Q: What is the target, and where does the binder sit?

A: It is a putative pre-16S rRNA nuclease from Candidatus Berkelbacteria, possibly just one domain of it. A 73-residue helical minibinder lies across a loop, the adjoining strand and nearby helices.

Q: Here is the target sequence: MKMYLGIDFGTKKIGLAVGKKIPYDLVTIANNDKVFEKIATLCKQEKIERIVIGMPIFESGDQGTLSLEIEKFAEKLKAKTALPIYFEAENLTTQTALDLLKEEGATPDEIENKVDQTAARLILEQYIANEEETLQEAL

And here is the starting binder: SKAEQRRLERKVRLNEKNLRDYQSIRAGLRAGLIPVGDIKRQKILKQAKRLIRLTKIELRRLKRRLAAVRAAN

Modelled complex:
């Protein structure tokens, strides 16, 4: 069965989740020189057919620097994986991930280690739940 | 407006489909009909419970809005 990959991009860490109908969090990995090879390996292992990357709606200061970094990351990832990439507009997913982890009784260390992959799961949940209404350009 | 009514009708249909899918997957996992490892099974069952609850809440909200829009049209 083919799956979707959800990505919460960060400059230092990247959260990953997988799913087709019901996503689950997978892992948080370092955003370093090996990140594209690690994601490509995970895509083969999890039989990924689509990559969904969160794109923040509002950025402080109107600069959009993070959006540009996400677009550049997506271009390199598409080149490495040859998989279609979709952006999912996100709002409050990090705060929602924090709230969920706290409700589950997560310790501060668990929150620090899991918030990014939990956010990735939420991004993927939003995409999948609205798939018929979501029109997003593939790169 | 009629456009708003159609948009809400689509959202209701989508959420009803999603609810059926979540419930079906949960039932299949509980019955042992879906071949996944135990760790993935527990993760998916946890998320299924949460998504079923949230989707039911969203359906109640959407159906109230749809009824109001229909009455105004």
């Amino acid at each position: 069965m083919k799956m979707y990959l959800g990505i919460d991009f960060g400059t230092k860490k990247i959260g990953l989740a997988v799913g087709k109908k019901i996503p689950y969090d997978l892992v948080t990995i370092a955003n370093n020189d090996k990140v594209f090879e690690k994601i490509a390996t995970l895509c083969k292992q999890e039989k990924i057919e689509r990559i969904v990357i969160g794109m923040p709606i509002f950025e402080s200061g109107d600069q959009g620097t993070l959006s540009l970094e996400i677009e550049k990351f997506a271009e390199k990832l598409k080149a490495k994986t040859a998989l279609p990439i979709y952006f999912e507009a996100e709002n409050l997913t990090t705060q929602t991930a924090l709230d969920l982890l706290k409700e589950e009784g997560a310790t501060p260390d668990e929150i620090e280690n899991k918030v990014d992959q939990t956010a990735a799961r939420l991004i993927l949940e939003q995409y999948i739940a609205n798939e018929e209404e979501t029109l997003q350009e593939a790169l | 407006s009629k456009a708003e009514q159609r948009r809400l009708e689509r959202k209701v249909r989508l959420n009803e489909k999603n609810l059926r899918d979540y419930q079906s997957i949960r039932a299949g996992l509980r019955a042992g009909l879906i071949p996944v490892g135990d760790i993935k099974r527990q993760k998916i069952l946890k998320q299924a419970k949460r998504l079923i609850r949230l989707t039911k809440i969203e359906l109640r909200r959407l159906k109230r809005r749809l009824a109001a829009v229909r009455a105004a049209n």

Which target residues make up the site?

A: K21, I22 and P23 lie in the loop, and Y24, D25 and L26 in the strand. The helices contribute L100, E104, R121, L122, E125, A129, E132, E133, Q136 and E137. All structures and binding effects here are computed estimates that only experiments could confirm.

Q: Each mutant is compared with the parent sequence, the best design so far. How does predicted affinity change with D21W/I25V?

A: Predicted affinity falls sharply, and no reliable pose emerges. In the parent's first helix, D21 forms a salt bridge with target K21, while I25 rests against target K21 and I22. Tryptophan removes the charge and valine shortens the hydrophobic contact, so either could be responsible.

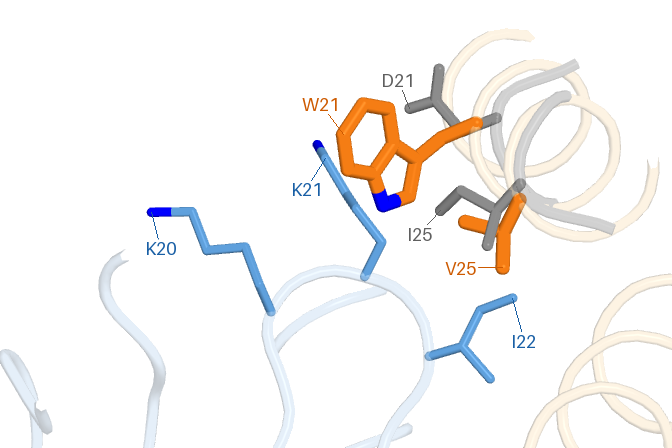
D21W/I25V overlaid on the parent pose near target K21 and I22, with old side chains gray, new ones orange and target residues blue. Only one of the repeated predictions is pictured each time, with dashes for its possible hydrogen bonds; the text goes by what most predictions agree on, which may be fewer bonds.

Q: Imagine a binder differing from the parent only by D21S/Y22E. How would it compare?

A: Its predicted affinity is far lower, and its placement is uncertain. Serine gives up the salt bridge to target K21. Glutamate replaces the ring lying against target I22, and a charge is probably a poor partner for that hydrocarbon side chain.

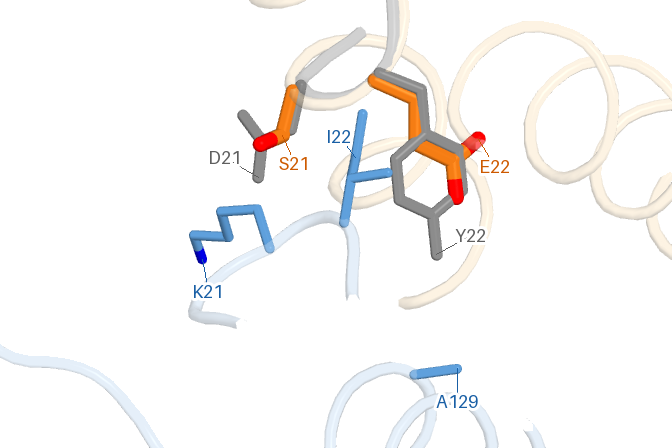
D21S/Y22E overlaid on the parent pose near target K21, I22 and A129.

Q: True or false: N18M/K43L/I44D would favor binding.

A: False; it is predicted to disfavor binding strongly, leaving no dependable pose. Binder N18 hydrogen-bonds to the backbone of target A129. On the second helix, K43 bonds to the backbone of target D25 and touches Y24, while I44 nestles against target I22 and Y24. The replacements remove both polar groups and put charge into a hydrophobic contact, all plausible costs.

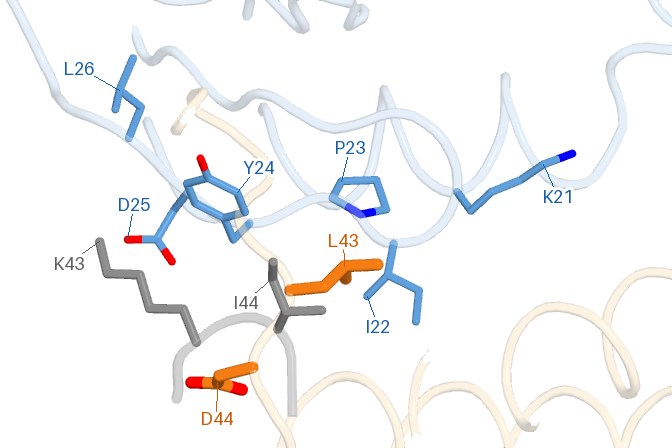
K43L and I44D overlaid on the parent pose near target I22, Y24 and D25.

Q: What does R7F/D21E do to affinity?

A: It raises predicted affinity, and this mutant becomes the parent sequence. Binder position 7, in the first helix, has no stable target contact as either residue. E21 keeps the salt bridge to target K21. Glutamate's longer reach or greater helix preference may help, but the contacts alone don't explain the gain.

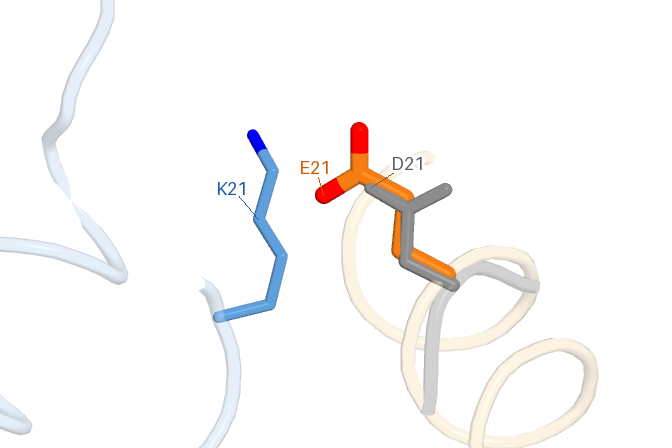
D21E beside target K21.

Q: Would swapping the parent for E21S/L51N be an improvement?

A: No, it is a large predicted setback. Serine loses the salt bridge to target K21. On the second helix, N51 trades leucine's packing against target I22 for a hydrogen bond to the P23 backbone. Binder Y22 gains a bond to target E125 and binder I57 meets target L100, while binder K43 stops packing against target Y24. The new contacts apparently cannot repay the losses.

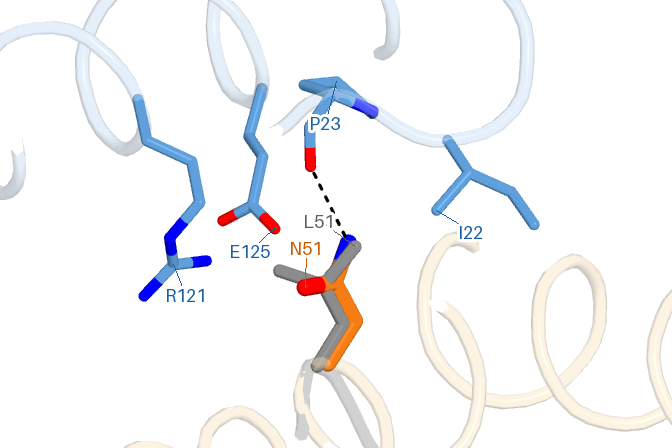
L51N near target I22, P23 and E125, with the old binder overlaid on the new pose.

Q: Determine whether binding rises after E21D/Q47E/L51R.

A: No, predicted binding falls steeply, with no trustworthy pose. Binder Q47, on the second helix, lies against target R121 and hydrogen-bonds to it; glutamate might seem a natural partner, but arrives with other changes. Arginine puts a bulky charge where L51 meets target I22. Aspartate at binder position 21 already formed a salt bridge in the starting design, so the other replacements are likelier causes.

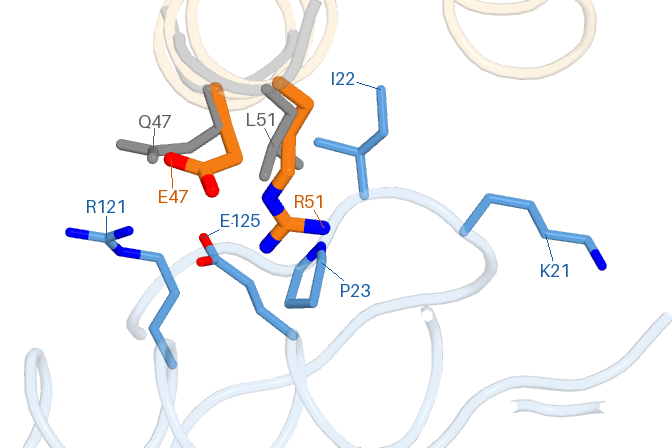
Q47E and L51R overlaid on the parent pose near target I22, R121 and E125.

Q: Describe the change in predicted affinity from L14N/I25V/I44L.

A: Predicted affinity drops greatly, and the binder finds no convincing position. Its L14, in the first helix, only grazes target A129 and N130. Its I25 and I44 both meet target I22, so even conservative replacements may spoil a close fit, though neither is tested alone.

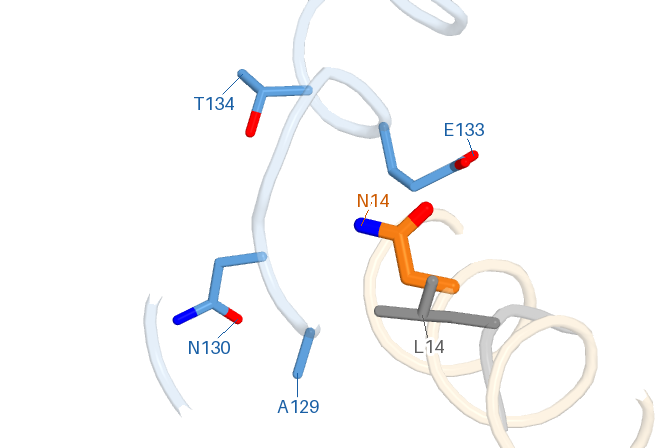
L14N near target A129, N130 and E133.

Q: Suppose the only difference from the parent is L14F/K40V. How does affinity compare?

A: Predicted affinity is higher, so both replacements are carried forward. Where leucine made glancing contact, F14 spreads over target A129, E132, E133 and Q136. On the second helix, V40 still touches target Y24, though lysine's salt bridge to target E46 is gone. The pose shifts, bringing binder N18 into a hydrogen bond with target K21 and binder Y22 against that same lysine. The ring's broader contact is a plausible contributor, but valine may matter too.

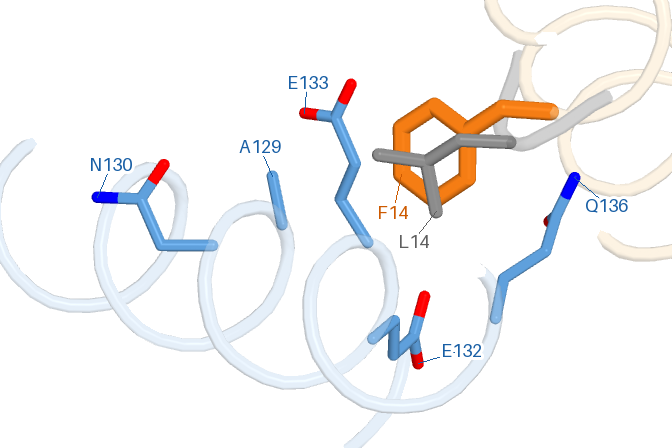
L14F beside target A129, E132, E133 and Q136.

Q: True or false: Y22F/L51D would favor binding.

A: False; predicted binding is much weaker, and no pose is credible. Phenylalanine keeps the ring that lies against target K21 and I22, dropping only a hydroxyl. Aspartate is more drastic, placing a charge where binder L51 covers target I22, which makes it the likelier cause.

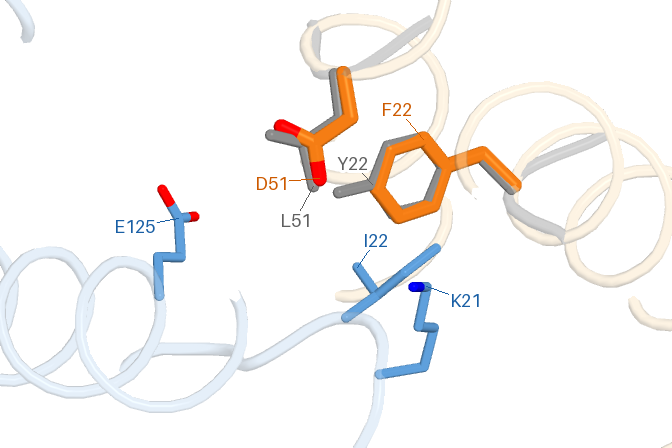
Y22F/L51D overlaid on the parent pose near target K21, I22 and E125.

Q: What is the effect of F14L/K46E/L51F on affinity?

A: It greatly reduces predicted affinity, leaving the pose unresolved. Leucine removes the binder's broad ring contact around target E132 and E133. Binder K46, on the second helix, pairs with target E104, so glutamate could turn attraction into repulsion. Phenylalanine at position 51 may also crowd target I22.

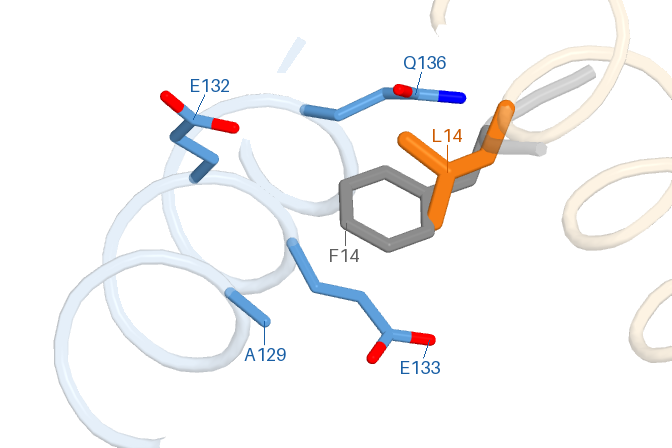
F14L overlaid on the parent pose near target E132, E133 and Q136.

Q: Would R10K/I25Q improve on the parent?

A: No, it is a major predicted setback, without a reliable pose. Binder R10, in the first helix, forms a salt bridge with target E137; lysine keeps the charge but has less reach. Glutamine puts a polar group where I25 meets target K21 and I22. Every mutant so far that replaces I25 fares badly, though always alongside other changes.

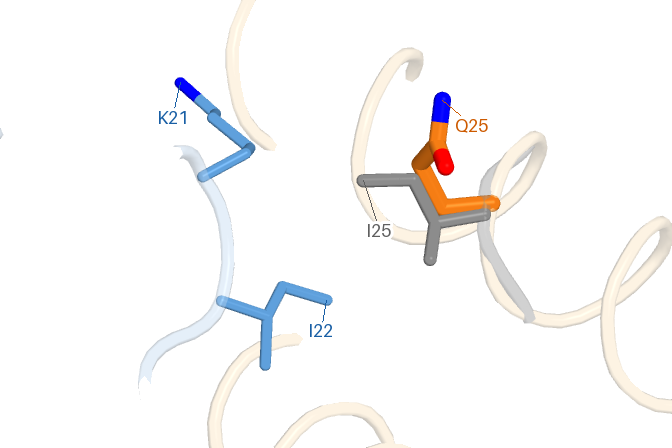
I25Q overlaid on the parent pose near target K21 and I22.

Q: Determine whether binding rises after Y22F/P35D/D38E.

A: Yes, predicted binding rises, making this the parent sequence. F22 rests against target K21 and I22 just as tyrosine did. Binder positions 35, in the loop, and 38, in the second helix, have no lasting target contact before or after, so the contacts leave the gain unexplained. The result does suggest that L51D was the trouble in Y22F/L51D.

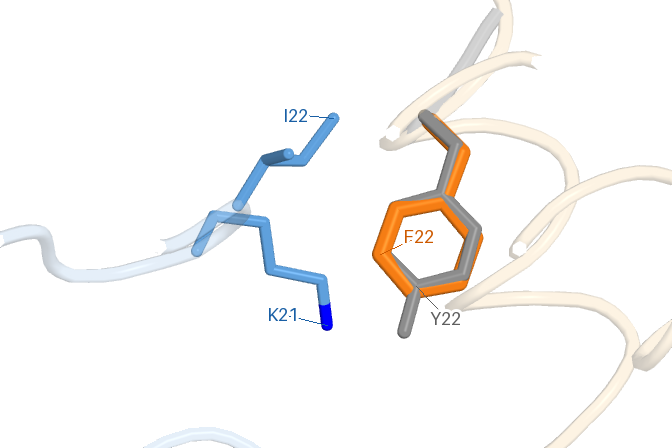
Y22F beside target K21 and I22.

Q: How does predicted affinity respond to F14L/K46R?

A: Predicted affinity falls, and the parent stays. Binder F14 covers target E132, E133 and Q136, whereas leucine reaches only E133. Arginine keeps the positive charge but only brushes target E104, losing lysine's salt bridge. Either loss could account for the decline.

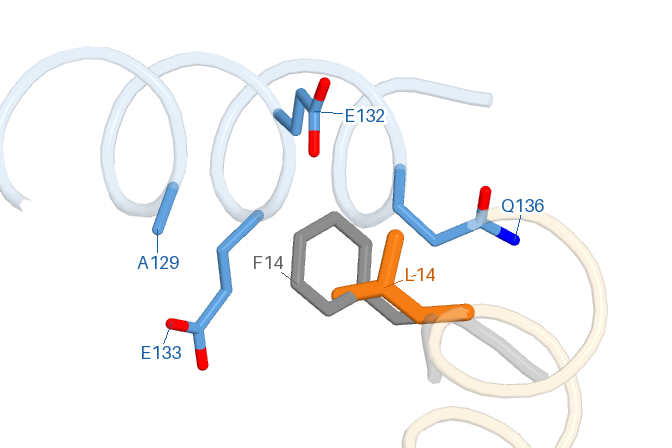
F14L near target E132, E133 and Q136.

Q: Imagine the parent carrying V40F/R50Y. How would it compare?

A: Its predicted affinity is far lower, with no well-defined pose. Binder R50, on the second helix, forms a salt bridge with target E125 despite sitting near the positive target R121. Tyrosine removes both the repulsion and the bridge, and the bridge may matter more. Phenylalanine could also be too bulky where V40 meets target Y24.

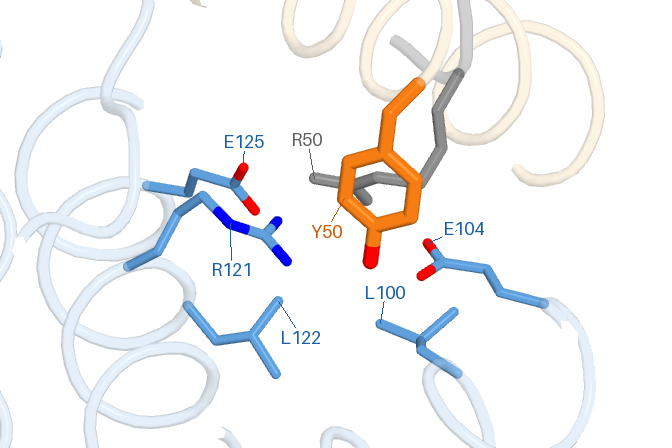
R50Y near target R121, L122 and E125.

Q: True or false: F14R/F22L would favor binding.

A: False; it is predicted to weaken binding considerably. Despite the acidic neighborhood, R14 forms no salt bridge and touches only target E133, giving up E132 and Q136. L22 keeps target I22 but loses K21, and binder L51 also comes away from target I22. The two rings seem to supply coverage that these side chains cannot.

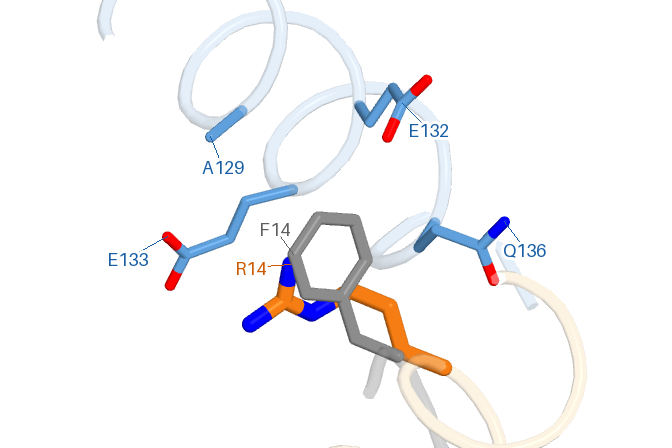
F14R near target E132, E133 and Q136.

Q: What does F14Y/V40Q do to affinity?

A: It reduces predicted affinity sharply. Y14 hydrogen-bonds to target E132 and the A129 backbone, still packing against E132 and Q136 but no longer E133. Q40 keeps valine's contact with target Y24 and adds a hydrogen bond, while binder Q47 also reaches Y24. These contacts don't explain the drop, though polar groups must shed water to bond, which can cancel the benefit.

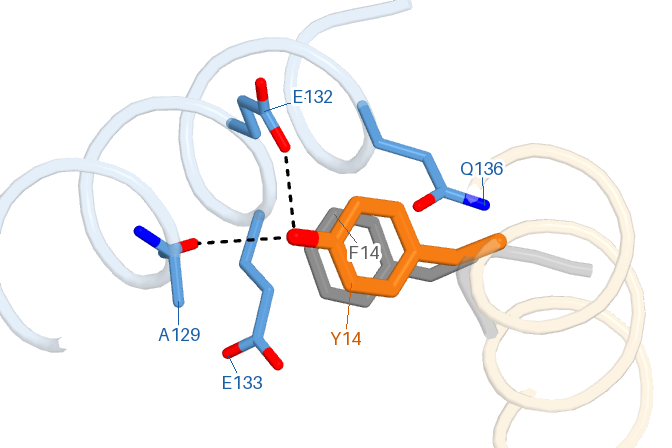
F14Y near target A129, E132, E133 and Q136.

Q: Would swapping the parent for E21Y/Q47N be an improvement?

A: No, it is a severe predicted setback, and the pose is uncertain. Binder E21 lies against target K21 and pairs with its charge, although it is also close to the negative target E132. Tyrosine cannot keep that salt bridge. Asparagine, shorter than glutamine, may fail to reach target R121.

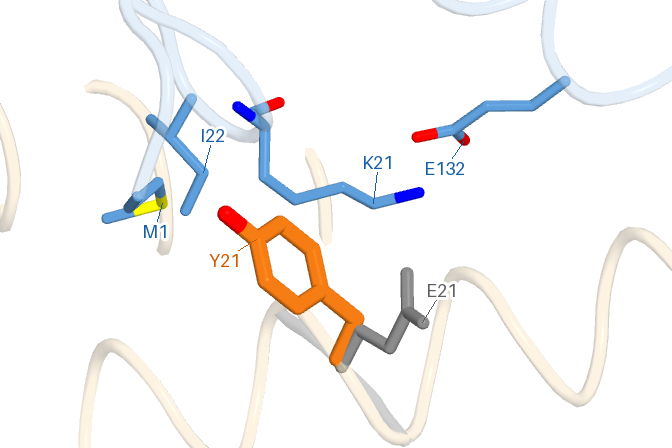
E21Y overlaid on the parent pose near target K21, I22 and E132.

Q: Determine whether binding rises after E21Q/Q47P.

A: No, predicted binding falls heavily, with no dependable pose. Glutamine keeps the shape of binder E21 but not its charge for target K21. Proline cannot make glutamine's hydrogen bond to target R121 and may distort the second helix, so the lost charge cannot be singled out.

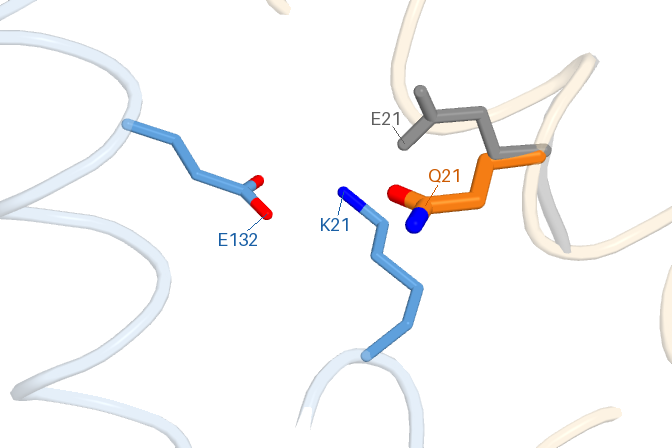
E21Q overlaid on the parent pose near target K21 and E132.

Q: Describe the change in predicted affinity from K17H/N18E.

A: Predicted affinity rises, and both first-helix replacements are kept. Binder K17 had no consistent target contact, whereas histidine hydrogen-bonds to target E132 and lies against E132 and Q136. E18 turns asparagine's hydrogen bond with target K21 into a salt bridge. Binder E21 gives up its own bridge and its proximity to target E132, and E18 now sits near that like charge instead. The acidic partner for target K21 has thus moved one helical turn, and either replacement could drive the gain.

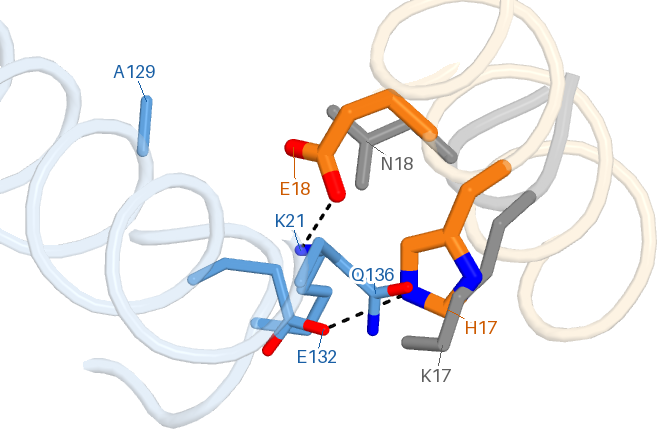
K17H/N18E near target K21, E132 and Q136.

Q: Which design is best overall?

A: The K17H/N18E mutant, which differs from the start by R7F/L14F/K17H/N18E/D21E/Y22F/P35D/D38E/K40V. It has a confidently modelled interface and far better predicted binding than the starting design.

Its sequence is: SKAEQRFLERKVRFNEHELREFQSIRAGLRAGLIDVGEIVRQKILKQAKRLIRLTKIELRRLKRRLAAVRAAN

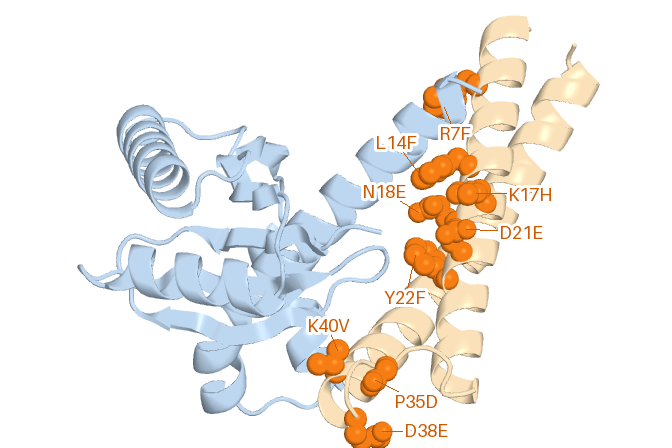
The final complex, with the target pale blue, the binder pale orange and side chains that differ from the start as orange spheres.

Q: What does this target want from a binder?

A: The predictions favor hydrophobic cover for the target's loop and strand. Binder F22, I25, I44 and L51 surround target I22, while binder V40, K43 and I44 meet target Y24, with K43 also bonding to the D25 backbone. Against the target helix bearing E132, E133 and Q136, they favor phenylalanine at binder position 14, with histidine at 17.

Around these, they favor matched polar partners: an acid at binder position 18 or 21 for target K21, binder K46 for target E104, binder Q47 for target R121, and binder R50 for target E125. Binder K11 also pairs with target E133 in the final model.

They argue against putting charged or polar groups on target I22, shrinking the binder's aromatic rings, leaving target K21 without an acidic partner, and assuming that extra hydrogen bonds will help. Since every mutant combines replacements, these preferences are inferences from the overall pattern.